Scientist: The target is the bacterial toxin RelG: MSCYSVEIASEAAKKIKKFDRETQHLIFSYINRNLRNCPDPRASGKALTGPLRGLWRYRIGDYRLLAEIRDGEMLIIAVDVGHRSQVYSRRK

The starting nanobody, numbered sequentially along its chain, is: QVQLQESGGGLVQPGGSLRLSCAASGSISDIFAMGWYRQAPGKQREQVATIFIGGVLQYADSVKGRFTISRDNAKNTVYLQMNSLKPEDTAVYYCNAETGRRGRPSQESWGQGTQVTVSS

Predicted complex (target, then binder):
């Protein structure tokens, strides 16, 4: 059964490494359950509009994960992650 | 508490391939992330590829598309498949494991390193 691979971009990885261990586990458990082991990465989350059009957003407690979904490669790239109050204000 | 044993380094021509292995033993149930770092002479150690719990992968931009990290859970072994090798990939490659549980301090374990040399 085909499922998506999940990668994390370098900038998002830097942010995750600064979270406490409990937040890291929350984010990675969500990814494993809802992205890696689910054939439809769009079954959860929401497509973004405006300046972030083309990205998909996942809600993980108080955190948000922004991702690019590449269907041709069966690949999801987490491009940003952060607290809901901050993740949309960063351009990296 | 976690011991790491690397293997698979060597000398290879540009464009060639190598596969590194890192076997973990000890308190392996506490491992949160495993991966590879490298250090070339005169340079700082840099992250190459990491596999986190849950199967999330991270690659340095310089190796994307050429290197693949994978894990064999039955053998507690992480592999780095290195294809299309370049002289710039020449370095000592170190296996790394990051451990920890909720409410406990994280710890890192390092292997001894294995030399990879890409030269004609």
């Amino acid at each position: 059964m085909s499922c998506y691979s999940v990668e994390i971009a370098s900038e998002a990885a830097k942010k995750i490494k600064k979270f406490d261990r409990e937040t890291q586990h929350l984010i990675f458990s969500y990814i494993n359950r809802n992205l890696r082991n689910c054939p439809d990465p769009r079954a959860s989350g929401k497509a973004l509009t405006g300046p972030l059009r083309g990205l998909w957003r996942y809600r993980i407690g108080d955190y948000r994960l922004l991702a690019e979904i590449r269907d041709g490669e069966m690949l999801i790239i987490a491009v940003d992650v952060g607290h809901r109050s901050q993740v949309y204000s960063r351009r990296k | 508490q976690v011991q790491l044993q690397e293997s698979g380094g060597g000398l290879v021509q540009p464009g060639g391939s190598l596969r590194l292995s890192c076997a973990a033993s000890g308190s392996i149930s506490d491992i949160f992330a495993m991966g590879w770092y490298r250090q070339a002479p005169g340079k700082q150690r840099e992250q190459v590829a990491t596999i986190f719990i849950g199967g999330v992968l991270q690659y340095a931009d310089s190796v994307k598309g050429r290197f693949t990290i994978s894990r064999d859970n039955a053998k507690n072994t992480v592999y780095l498949q290195m294809n299309s090798l370049k002289p710039e990939d020449t370095a000592v490659y170190y296996c790394n494991a990051e451990t920890g549980r909720r409410g406990r301090p994280s710890q890192e374990s390092w292997g001894q390193g294995t030399q990879v040399t890409v030269s004609s």

How does it sit?

Colleague: Every structure and outcome here is a computed prediction, plausible but unmeasured. In the binder's CDR2, L57 pairs backbones with the target's strand at V6 and I8, while F52, I53 and V56 gather around the target's helical F28. CDR1's F32 lies against target R21, Q24, H25 and F28, and CDR3's E98 forms a salt bridge with R21.

Scientist: The first trial is F32W/G54D/L57S. What happens?

Colleague: Predicted affinity is much lower, and no reliable pose emerges. The changes enlarge the binder's helix-facing ring, add charge where its glycine hydrogen-bonds to target R36, and make its strand-pairing residue polar. Any could be responsible.

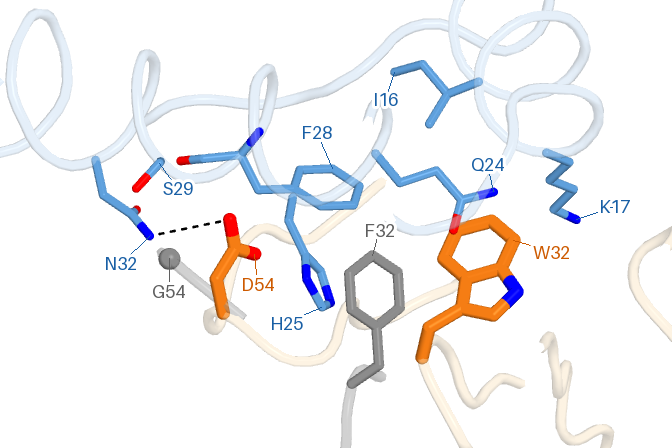
F32W and G54D near target H25, F28 and N32, with old side chains gray, new ones orange and target residues blue. In every panel, a dashed line is a polar contact in that particular model; the text follows the consensus of the predictions, so the two can differ.

Scientist: And F52N/G103S?

Colleague: It is a far poorer predicted binder, with no dependable placement. Binder G103 has no steady contact, whereas F52 rests on target F28, so I suspect the loss of that ring.

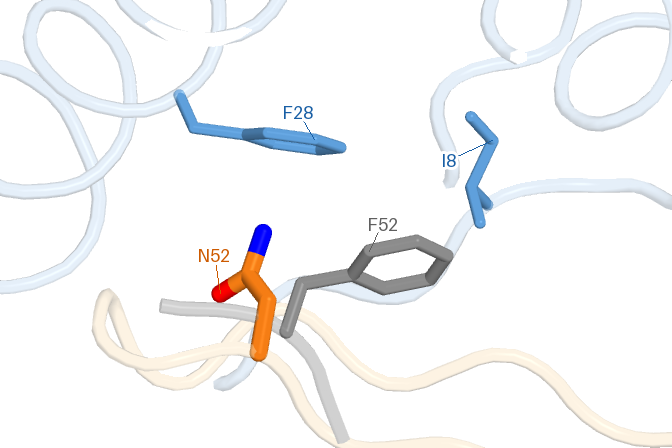
F52N overlaid on the parent's pose, beside target I8 and F28.

Scientist: What about Q58N/R102Y?

Colleague: Predicted affinity is higher, and this becomes the parent. Binder Q58 lay against target I8; the shorter asparagine hydrogen-bonds to its backbone. Position 102 moves from target E22 to H25, and binder I53 gains a backbone hydrogen bond to N32. Either change could account for the gain.

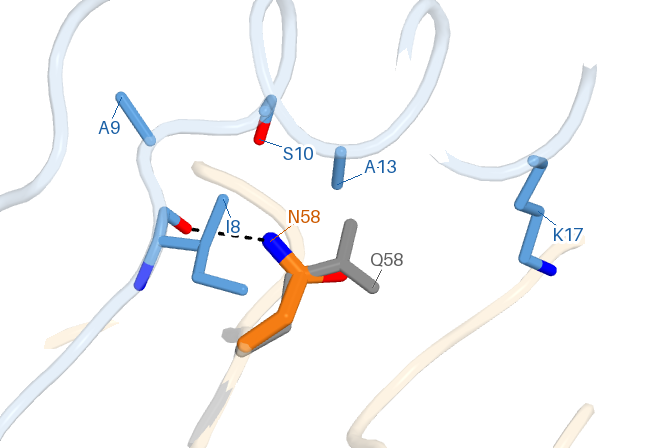
Q58N beside target I8, A9 and S10.

Scientist: How does G55M/S106F fare?

Colleague: It is much less likely to bind, by the model, and its pose is uncertain. Binder G55 only grazes target V6, N32 and R36, and S106 grazes R21, so those contacts explain little.

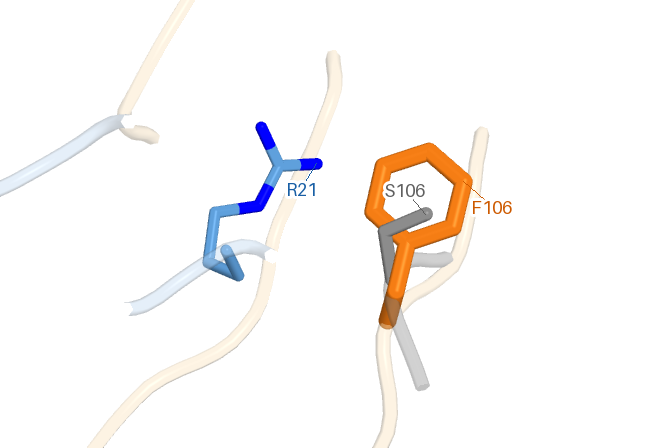
S106F overlaid on the parent's pose, near target R21.

Scientist: And G54R/L57P/Y59L?

Colleague: That is predicted to weaken binding greatly, leaving no credible pose. Arginine brings positive charge near target R36, proline removes a backbone hydrogen-bond donor facing the strand, and leucine replaces the ring on target E7. Their effects can't be separated.

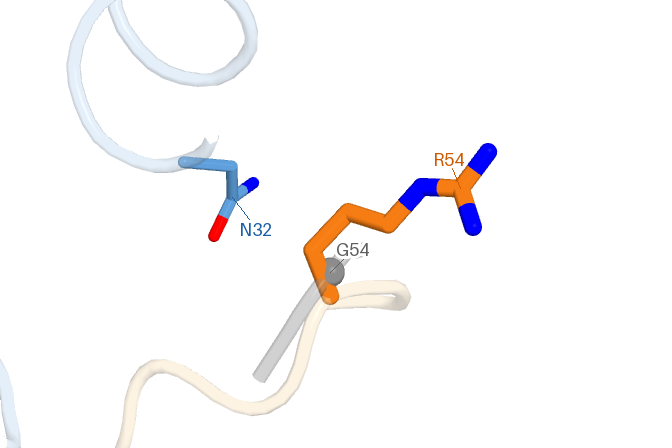
G54R overlaid on the parent's pose, near target N32.

Scientist: What does N58I/S106W do?

Colleague: Predicted affinity falls sharply, with no settled pose. Isoleucine's side chain cannot make asparagine's hydrogen bond to target I8, and tryptophan may crowd the area by R21.

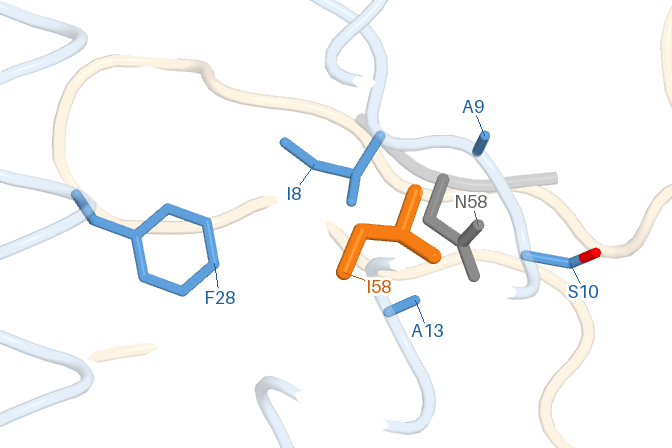
N58I beside target I8, S10 and A13.

Scientist: How about F32I/F52Y/Y59H?

Colleague: It is a poorer predicted binder. Binder I32 keeps target R21 and Q24 but loses H25 and F28, suggesting the ring covers the helix better. Y52 reaches target I8 as well as F28. H59 hydrogen-bonds to target E7 but gives up the backbone bond to S10, and binder I53 loses its bond to N32.

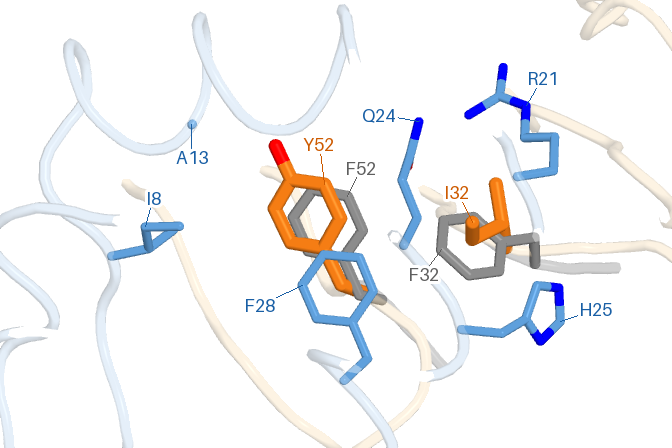
F32I and F52Y among target I8, R21, Q24, H25 and F28.

Scientist: And G54I/V56Y?

Colleague: The model makes binding far less likely and offers no trustworthy pose. Binder V56 nestles among target V6, I8, F28 and I31, where tyrosine may be too large. Isoleucine might also distort the backbone that G54 presents to target R36.

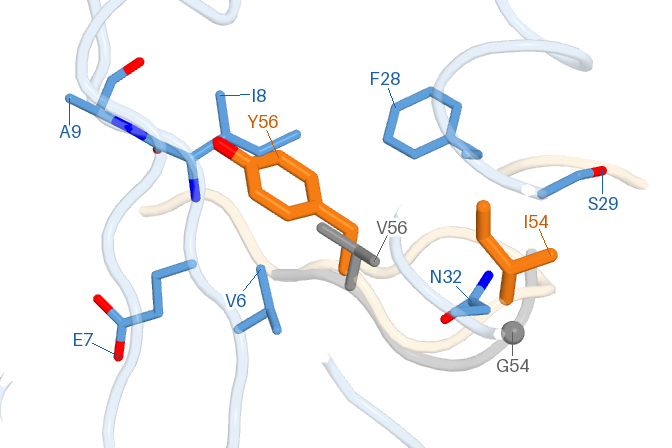
V56Y and G54I overlaid on the parent's pose, near target V6, I8, F28 and N32.

Scientist: What comes of L57I/N58G?

Colleague: Predicted affinity is much lower. Binder I57 still pairs with target I8 but no longer with V6, and G58 loses asparagine's hydrogen bond. The binder's contacts from F32 to R21, V56 to I31 and Y59 to E7 also go. Glycine's flexibility may loosen this stretch.

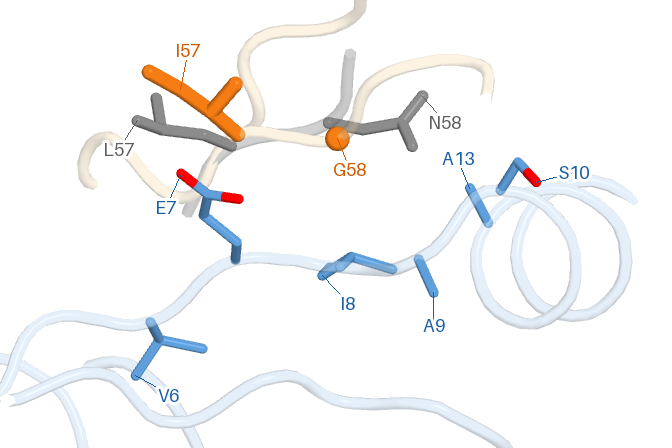
L57I and N58G along target V6 to S10.

Scientist: And F32D/G55T?

Colleague: It is a much poorer predicted binder, without a convincing pose. Aspartate puts a small, charged group where the binder's ring covered target H25 and F28, probably a costly swap, though threonine could also strain CDR2.

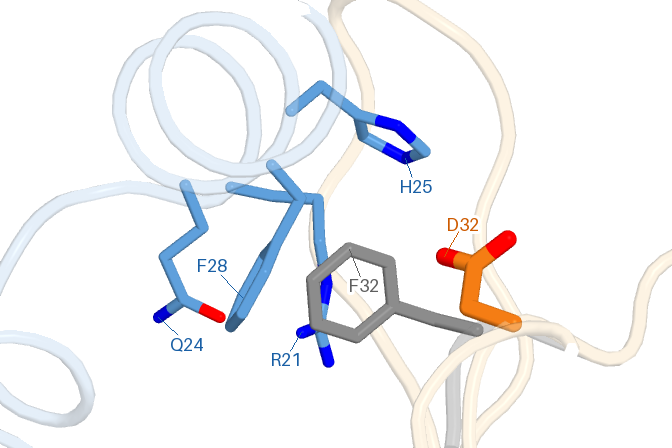
F32D overlaid on the parent's pose, facing target R21, Q24, H25 and F28.

Scientist: What about L57P/N58Q?

Colleague: This is predicted to strengthen binding, and it becomes the parent. Binder P57 gives up pairing with target V6 but keeps I8 and rests against E7. The restored Q58 trades the bond to I8's backbone for one to S10, while touching I8 and A13. Binder F52 also reaches I8 and A13, and T50 bonds to target K17. Proline may stiffen the strand usefully, and it seems unlikely to explain the G54R/L57P/Y59L result alone.

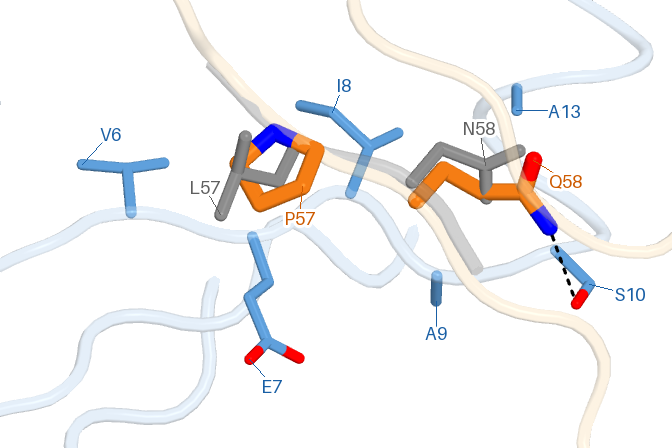
N58Q and L57P along target E7, I8, S10 and A13.

Scientist: How does G55Y/R101W do?

Colleague: Predicted affinity is essentially unchanged, so the parent stays. Both binder positions previously only brushed the target; now Y55 lies against N32 and R36, and W101 against H25. However, the new T50 and F52 contacts disappear, perhaps offsetting the gains. Position 55 evidently can accommodate bulk.

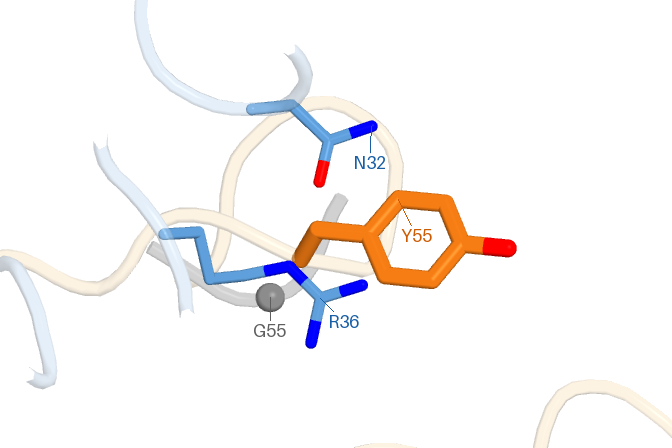
G55Y beside target N32 and R36.

Scientist: And F52V/E98I?

Colleague: Binding becomes far less likely, by the model, with no clear pose. Valine is probably too short to span target I8, A13, K17 and F28 as the ring does, and isoleucine removes the binder's salt bridge with K17.

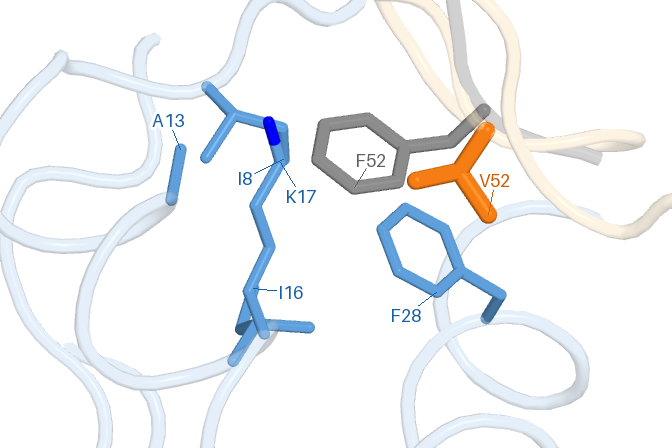
F52V overlaid on the parent's pose, among target I8, A13, K17 and F28.

Scientist: What happens with F52Y/G54D?

Colleague: Predicted affinity drops steeply, and the placement is unreliable. Tyrosine at 52 allowed a pose earlier, which points toward G54D. Aspartate might seem suited to target R36, but the existing bond uses the binder's backbone, whose shape may depend on glycine.

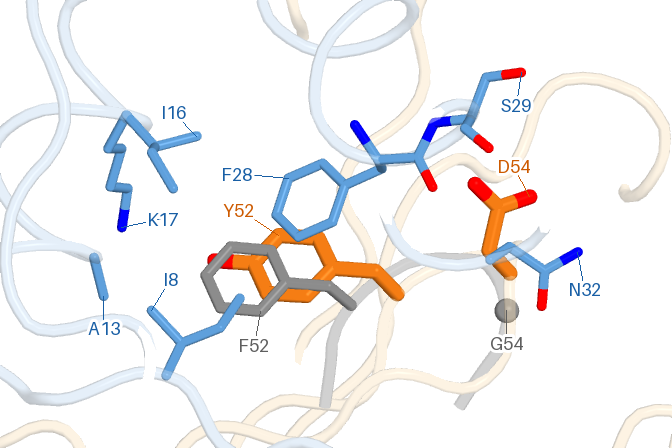
F52Y and G54D near target I8, F28 and N32.

Scientist: And F52Y/V56I/Y102F?

Colleague: It is a better predicted binder and becomes the parent. Binder I56 keeps target V6, I8 and F28 and adds I31 and R36, so one extra carbon plausibly fills this largely hydrophobic patch. Y52 retains I8 and F28 but leaves A13 and K17; F102 keeps E22 but leaves R21. Binder D61 gains a hydrogen bond to target S10, and E98 a salt bridge with R21. No single change can take the credit.

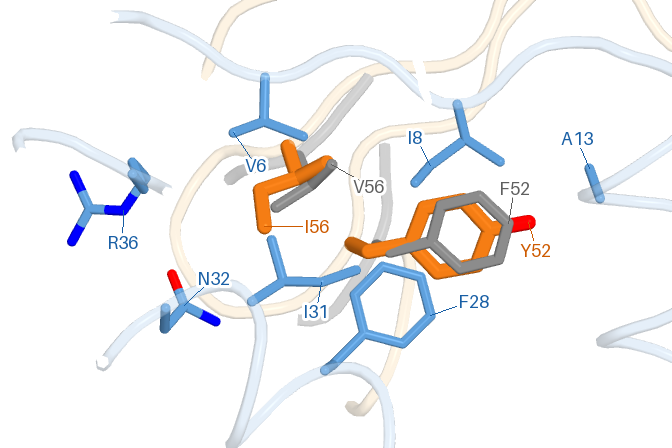
V56I and F52Y among target V6, I8, F28, I31 and R36.

Scientist: What about G54N/Y59S/F102W?

Colleague: That is predicted to weaken binding severely, with no firm pose. The binder loses its glycine by target R36 and its ring on E7, while the ring by E22 grows. Every trial replacing G54 fares badly, though always alongside other changes.

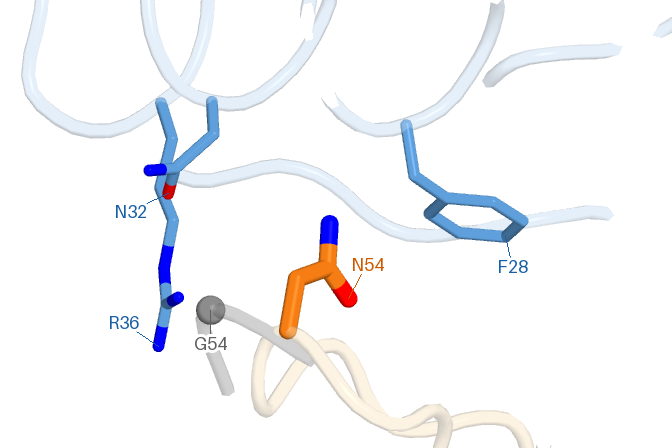
G54N near target F28, N32 and R36.

Scientist: Which design is best overall?

Colleague: The one carrying F52Y/V56I/L57P/R102F relative to the start. Its predicted affinity is far higher, and its modelled interface is confident: QVQLQESGGGLVQPGGSLRLSCAASGSISDIFAMGWYRQAPGKQREQVATIYIGGIPQYADSVKGRFTISRDNAKNTVYLQMNSLKPEDTAVYYCNAETGRFGRPSQESWGQGTQVTVSS

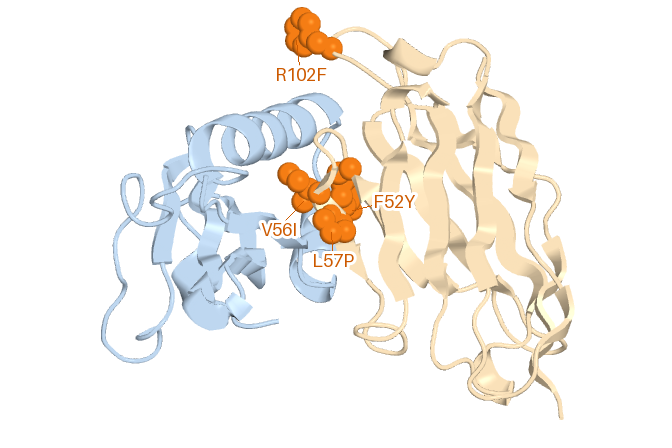
The final complex, with the target pale blue, the binder pale orange and side chains differing from the start as orange spheres.

Scientist: So what does this target want?

Colleague: The predictions favor covering the hydrophobic patch around target I8 and F28 with binder phenylalanine at 32, an aromatic ring at 52, and isoleucines at 53 and 56. Along the target's strand, they favor P57 pairing with I8, Q58 bonding to S10, and Y59 against E7. Glycine at 54 preserves a backbone bond to target R36.

Charges complement the rim: binder E98 meets target K17 and R21, E108 meets K17, and K64 meets E7. In CDR3, F102 rests on target E22.

The predictions discourage small side chains at binder 32 or 52, a large ring at 56, glycine or isoleucine at 58, and replacing G54, though all these lessons are inferred from combined changes.